# Designing a nanobody against the bacterial phosphocarrier protein HPr

Target sequence: MRQVRLTLTNAVGLHARPAAVFVQTAARFRSNITVRNLTRGTPPVNAKAILAVLTLGAEHGHEIEIVAEGPDEEEAIATLQALVESRFGEDGG

Starting nanobody, numbered sequentially rather than by an antibody scheme: QLQLVESGGGLVQAGGSMRLSCAASRNEEPRYKGWHRQAPGKQRELVAKIEDDKKGRADSVKGRFTISRDNTKNTVYLQMNSLKVEDTAVYYCAAIVEEERLFYWGQGTQVTVSS

This is the structural model for those sequences.
């Protein structure tokens, strides 16, 4: 099991295109991946399900926790962390 | 699938310079291109990026590393100057291909900085 806690620094947080990139990227991994909004105190949801991710209400400045468990858990966490830190390839601001 | 192939890594003395290259397997203009690194026992971290022609760098490498690209060769470069022992890591090229909404990694290239 691997996990990371990250702060969303992109303008729209985990909504719209950022959420789509996150979910589609997460879906490529064999690991079970969950994400939760630590700022709002949500339960973890399936990171591979777009509608579930959208329920997090994860905005700019919120802290999220991503958990991966499976054969590719280390690469899954590294990749999803890189997405958040790159602001999902949007204007870096 | 897009393949990213890094080259140019190796052993270098502290204070030295090194240039990493990242060649893409097909001609495309991804929305994001970047370099990340992973030191032993640490998480992979962003080093430098290009997003829609805007460049960004991590504070730890500001003033020492420069990202650039050559669109005629589908290649992105990382010029690393004034290298320090703490720059020792596996360096990974990364891209987000907008049409696919997917993040791609290269295989990584080892950079070792000796004192």
């Amino acid at each position: 099991m691997r996990q990371v806690r990250l702060t969303l620094t992109n303008a729209v947080g985990l909504h719209a295109r950022p959420a789509a990139v996150f979910v589609q990227t997460a879906a490529r991994f064999r690991s079970n991946i969950t994400v939760r909004n630590l700022t709002r105190g949500t339960p973890p949801v399936n990171a591979k399900a777009i509608l579930a991710v959208l329920t997090l209400g994860a905005e700019h400045g919120h802290e999220i926790e991503i958990v991966a468990e499976g054969p590719d858990e280390e690469e899954a966490i590294a990749t999803l962390q890189a997405l958040v830190e790159s602001r999902f390839g949007e204007d870096g601001g | 699938q897009l393949q990213l192939v890094e080259s140019g890594g190796g052993l270098v003395q502290a204070g030295g310079s090194m240039r990493l290259s990242c060649a893409a397997s097909r001609n495309e203009e991804p929305r994001y291109k970047g370099w990340h690194r992973q030191a032993p026992g640490k998480q992979r971290e962003l080093v430098a990026k290009i997003e829609d022609d805007k460049k960004g760098r991590a504070d730890s490498v500001k003033g020492r590393f420069t990202i650039s690209r050559d669109n005629t060769k589908n290649t992105v470069y990382l010029q690393m100057n004034s290298l320090k022992v703490e720059d020792t890591a596996v360096y990974y090229c990364a891209a987000i291909v907008e049409e696919e909404r997917l993040f791609y990694w290269g295989q990584g290239t080892q950079v070792t900085v000796s004192s």

Nothing here is measured in an experiment: all structures and binding effects are computed predictions.

## CDR1 and the target loop around Gly89

Each step modifies the template, meaning the best design so far. In the starting binder, Arg31 rests against target Arg17 and Gly89 and hydrogen bonds to the Gly89 backbone. What happens to affinity when R31K is introduced?

Prediction: Affinity falls, and the template keeps Arg31. The variant cannot be placed reliably on HPr, so its contacts are unknown. Lysine is also positive, which suggests that charge alone cannot do arginine's job.

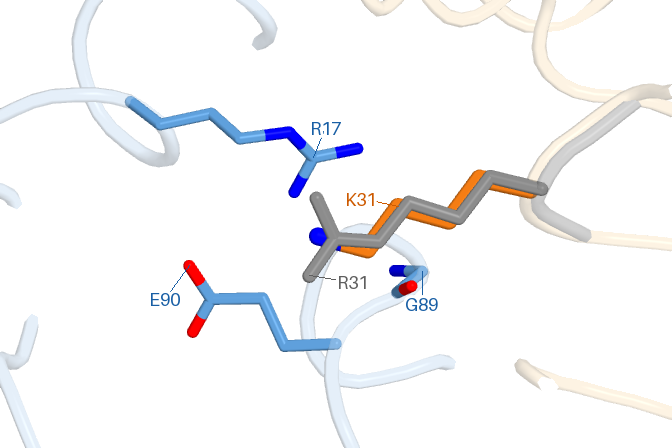
R31K laid onto the earlier pose, with the old side chain gray, the new one orange, and target Arg17, Gly89 and Glu90 blue. Throughout, dashed lines are the polar contacts of just the one model drawn; the text follows the consensus of the predictions, so the two can differ.

Binder Arg31 also puts its positive charge close to that of target Arg17. Is R31S, with its small neutral side chain, worth pursuing for binding?

Prediction: No, it binds worse. Again no dependable pose emerges. Any relief from repulsion may be outweighed by having too little side chain to lie against target Gly89.

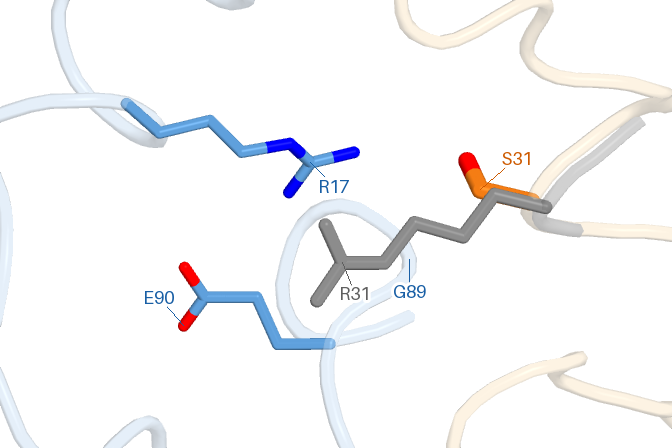
R31S laid onto the earlier pose, near target Arg17, Gly89 and Glu90.

## The aromatic stretch of CDR3

Binder Phe103 lies against Thr79, Ala82 and Leu83 on a target helix, while its backbone hydrogen bonds to target Arg28. Would F103H help or hurt the interaction?

Prediction: It hurts, so Phe103 stays. There is no trustworthy pose to inspect, but histidine's smaller, more polar ring is plausibly a poor match for this largely nonpolar patch.

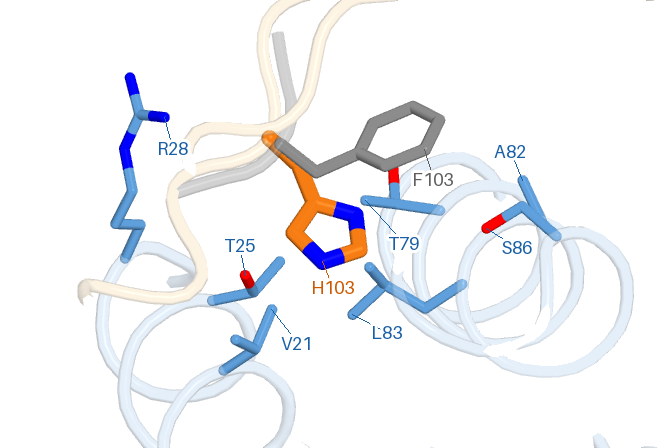
F103H laid onto the earlier pose, with target residues including Arg28, Thr79, Ala82 and Leu83.

Next door, binder Tyr104 makes no lasting contact with HPr. Does the replacement Y104E tend to improve or spoil binding?

Prediction: It tends to spoil it, and is dropped. The variant's placement is uncertain, and contacts do not explain the loss. The tyrosine might support the shape of CDR3.

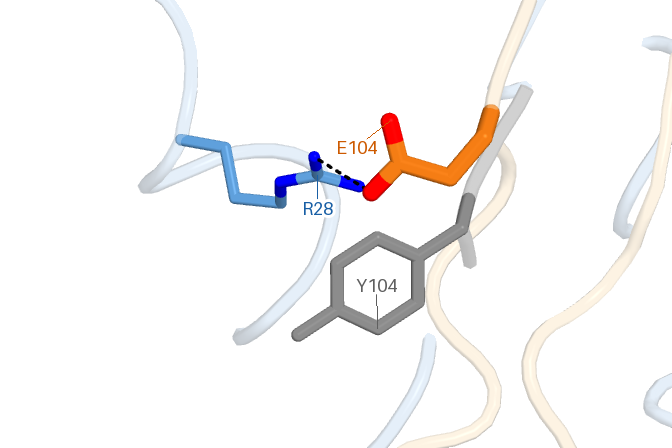
Y104E, shown with target Arg28.

## The three CDRs along target Thr79 to Gly92

In CDR2, binder Glu51 only grazes target Ser86 and the loop from Gly89 to Gly92. Does E51Q make the nanobody bind better?

Prediction: Yes, binding goes up, and E51Q joins the template. Gln51 hydrogen bonds to the backbone of target Ser86, and binder Ile96 gains contact with target Gly89. Binder Arg31 loses its hydrogen bond to that glycine, and binder His36 leaves target Ala82. The likely benefit is twofold: an amide can donate a hydrogen bond where a carboxylate cannot, and it brings no negative charge near target Glu90 and Asp91.

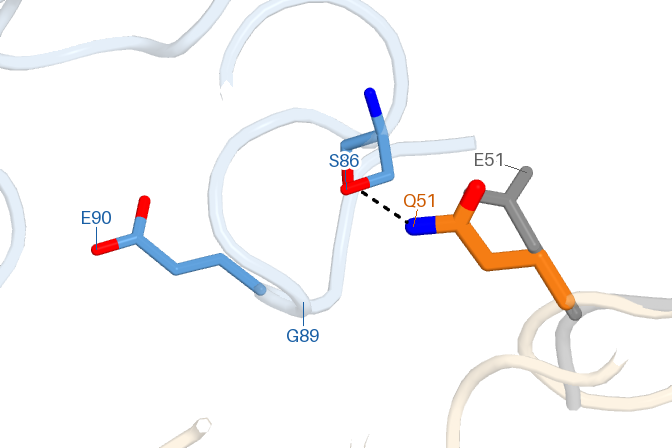
E51Q, with the old binder laid onto the new pose beside target Ser86, Gly89 and Glu90.

Binder Ile96, in CDR3, now sits against target Gly89. What happens to affinity with I96L?

Prediction: Affinity holds about steady, and the template is unchanged. Leu96 just brushes target Leu83, Ser86, Phe88 and Gly89. Binder Phe103 loses its backbone bond to target Arg28, and binder Trp105 its packing on target Thr79. Leucine's similar size and hydrophobicity may suffice in this template.

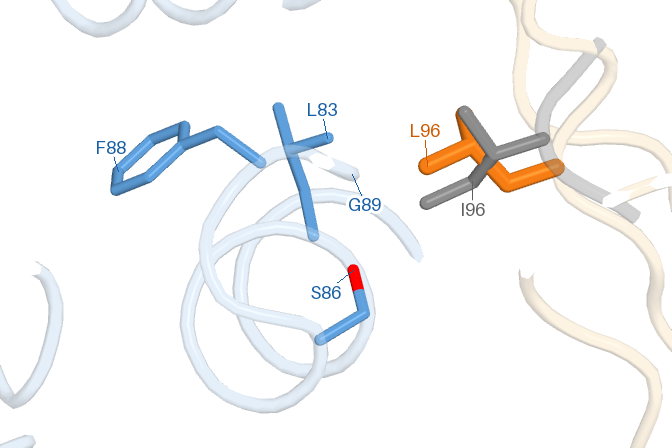
I96L among target Leu83, Ser86, Phe88 and Gly89.

In the template, binder Phe103 covers target Thr79 and Ala82 and retains its backbone bond to target Arg28. Is F103V worth pursuing?

Prediction: No, it binds far worse. No reliable pose is found, but valine is probably too short to cover the helix as the ring does. Being nonpolar seems insufficient here.

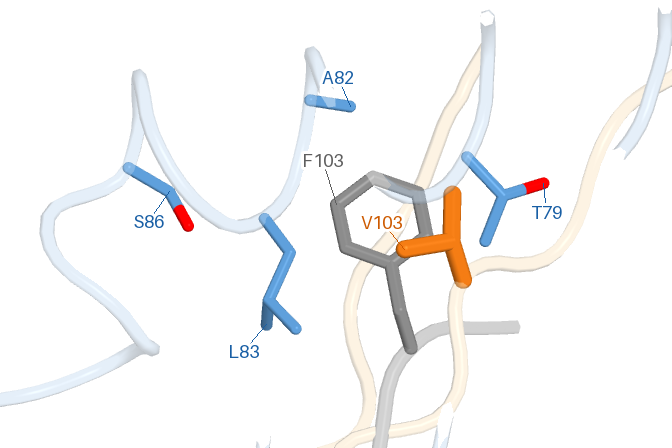
F103V beside target Thr79, Ala82, Leu83 and Ser86.

With Gln51 in place, binder Arg31 forms a salt bridge with target Asp91. Would R31T help or hurt?

Prediction: Neither, really, so Arg31 remains. Thr31 nestles against target Gly89 and hydrogen bonds to its backbone, while binder Gln43 loses a bond to the backbone of target Gln3. The Gly89 contacts may compensate for the salt bridge. Threonine's extra methyl group could explain why it fares better than serine, although the two are tested on different templates.

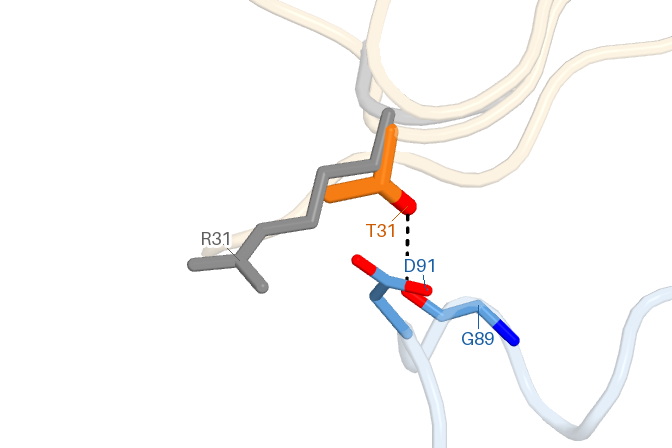
R31T with target Gly89 and Asp91.

## CDR3 from Ile96 to Leu102

Binder Glu99 makes only glancing contact with target Arg17. Does E99S tend to improve or spoil binding?

Prediction: It seems to do neither, and is not kept. Ser99 has no persistent target contact, and binder His36 regains its contact with target Ala82. The glutamate apparently contributes little, despite the opposite charge nearby.

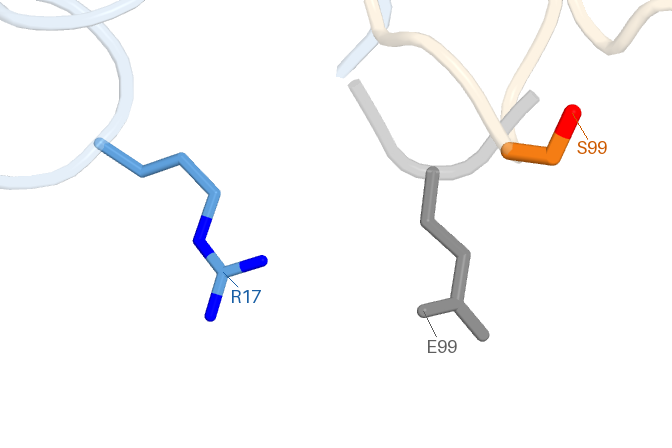
E99S near target Arg17.

Binder Arg101 leans on target Val21 and Glu90, close to the like charge of target Arg17. Does the charge reversal R101E make the nanobody bind better?

Prediction: No, it binds worse, and Arg101 stays. Glu101 forms a salt bridge with target Arg17 and touches both it and Val21, but the Glu90 contact disappears. Binder Phe103 and Trp105 also lose contact with target Thr79 and Ala78, respectively. The new ion pair may not repay the lost packing.

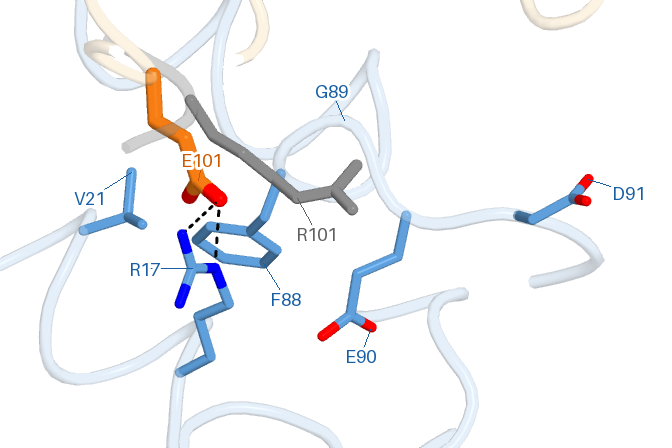
R101E with target Arg17, Val21 and the loop from Phe88 to Asp91.

Binder Glu100 scarcely reaches target Val21. What happens to affinity when E100D shortens it by one carbon?

Prediction: Affinity rises sharply, and E100D enters the template. Asp100 itself only skims target Gln24. Elsewhere, binder Arg31 recovers its packing and hydrogen bond with target Gly89, while binder Gln43 and Arg101 lose their contacts with target Gln3 and Val21. The aspartate's own contacts cannot explain so large a gain; it may act indirectly, by changing how the loops settle.

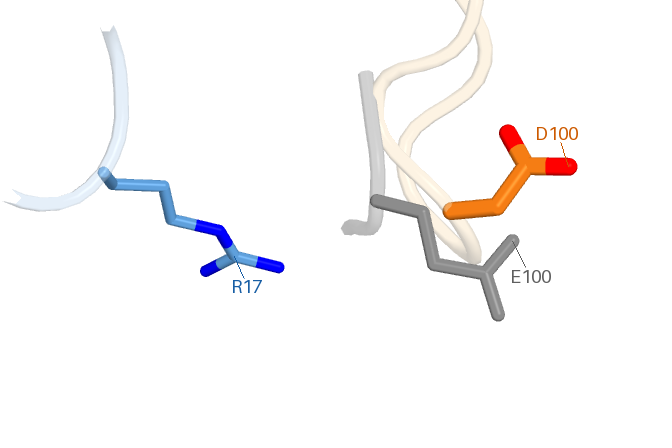
E100D, shown with target Arg17.

In this template, binder Ile96 still rests on target Gly89. Is I96L worth pursuing alongside Asp100?

Prediction: No, it binds worse, and Ile96 is retained. Leu96 keeps the Gly89 contact, and binder Gln43, Arg101 and Phe103 gain contacts with target Gln3, Val21 and Ser86. However, binder Arg44 loses a salt bridge to target Glu75, Gln51 a bond to the target Glu90 backbone, and Asp52 its packing on target Asp91. Leucine may shift the binder in a way that the earlier template tolerates and this one does not.

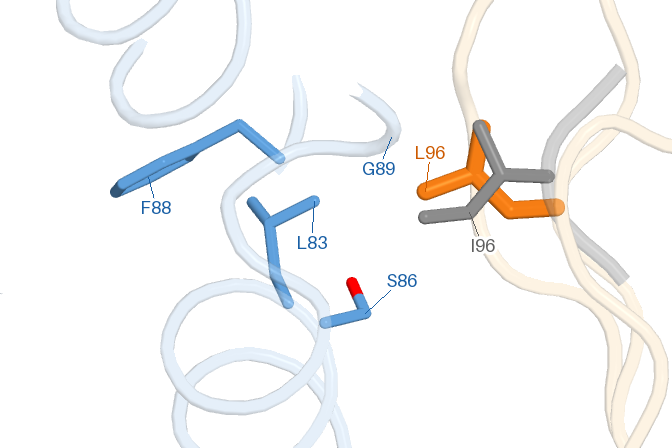
I96L beside target Leu83, Ser86, Phe88 and Gly89.

Binder Leu102 lies against Gln24 on a target helix. Would its isomer, introduced by L102I, help or hurt?

Prediction: It hurts a great deal, and is discarded. Ile102 meets target Arg28 instead, and binder Arg31 no longer packs against target Gly89. Binder Gln43 and Arg101 regain contact with target Gln3 and Val21. Isoleucine branches closer to the backbone, which may alter how CDR3 fits along the helix.

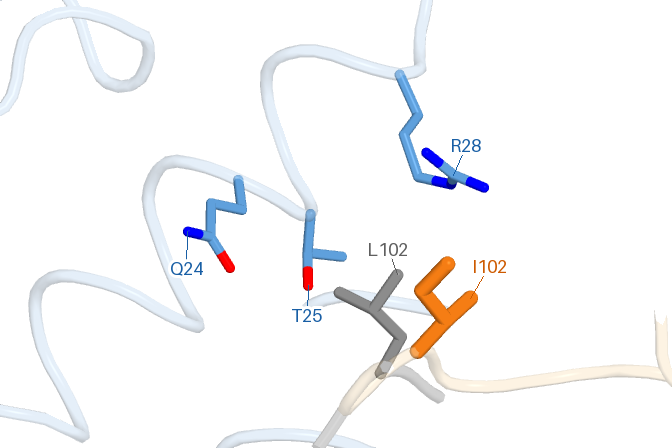
L102I with target Gln24, Thr25 and Arg28.

## CDR2 and the nonpolar pair in CDR3

Binder Arg57, in CDR2, has no stable contact with HPr. Does R57Y tend to improve or spoil binding?

Prediction: It tends to improve it, and R57Y is carried into the template. Tyr57 has no stable target contact either, so the interface offers no explanation. An effect on the nanobody's own conformation is possible.

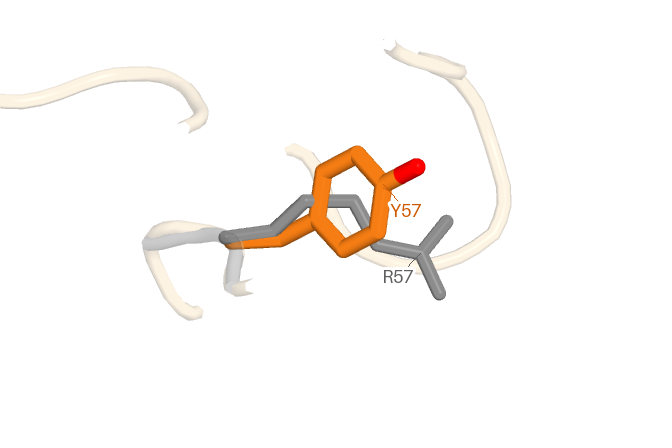
R57Y, with no target residue close enough to be drawn.

With Tyr57 present, binder Leu102 still touches target Gln24. Does L102I make this template bind better?

Prediction: No, it binds far worse, and Leu102 stays. Ile102 again moves to target Arg28. Binder Phe103 gains contact with target Thr79, but binder Asp52 loses a salt bridge to target Arg87 and binder Ile96 leaves target Phe88. A large loss on both templates suggests that leucine's shape matters.

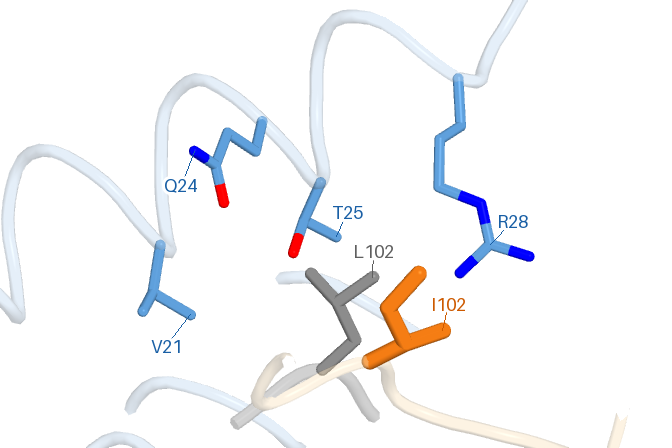
L102I near target Val21, Gln24, Thr25 and Arg28.

Binder Phe103 now covers target Ala82 and Leu83. What happens to affinity when this step introduces F103I?

Prediction: Affinity falls steeply, and the template stands. Ile103 touches target Thr79 and Ala82 but misses Leu83. Binder Arg101 and Leu102 pick up contacts with target Val21 and Arg28, whereas binder Arg31 lets go of target Gly89 and binder Asp52 loses its salt bridge to target Arg87. Together with histidine and valine, this points to a need for a large, nonpolar ring.

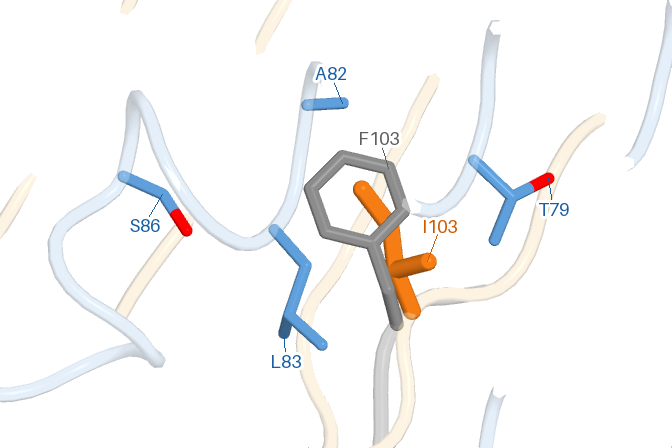
F103I beside target Thr79, Ala82, Leu83 and Ser86.

## The whole interface

The best design carries E51Q, R57Y and E100D. It is predicted to bind far better than the starting nanobody, and its interface is modelled with confidence.

Final sequence: QLQLVESGGGLVQAGGSMRLSCAASRNEEPRYKGWHRQAPGKQRELVAKIQDDKKGYADSVKGRFTISRDNTKNTVYLQMNSLKVEDTAVYYCAAIVEEDRLFYWGQGTQVTVSS

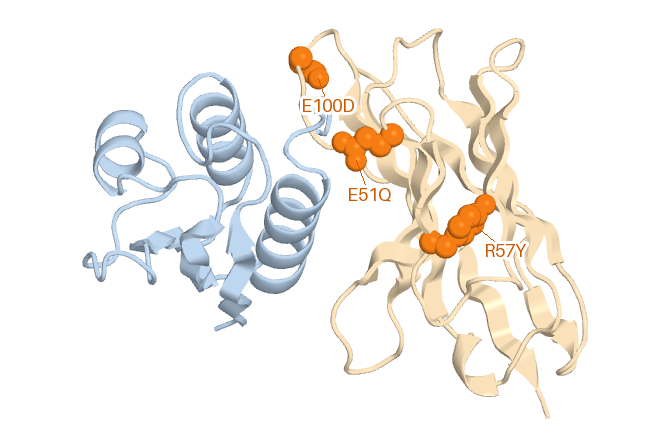
The final complex, with HPr pale blue, the binder pale orange and the side chains that differ from the start as orange spheres.

Against the HPr helices, the predictions favor nonpolar side chains of particular shapes: binder Phe103 over target Ala82 and Leu83, and binder Leu102 against target Gln24. The framework adds Trp105 on target Thr79 and Ala82, and Arg44 paired with target Glu75, though neither binder position is varied.

Around the target's Ser86 to Gly92 stretch, they favor hydrogen bonds to the backbone. Binder position 51 prefers a neutral amide, which bonds to target Ser86 and Glu90. Position 31 suits arginine, which reaches target Gly89 and Asp91, with threonine tolerated on one template. Binder Ile96 supplies packing on target Phe88 and Gly89, and binder Asp52, also never varied, pairs with target Arg87. Binder Asp100 and Tyr57 are favored despite little or no direct contact.

The predictions argue against smaller or more polar residues at binder position 103, lysine or serine at 31, and glutamate at 51, 101 or 104. They also discourage treating leucine and isoleucine as interchangeable at 96 and, above all, at 102.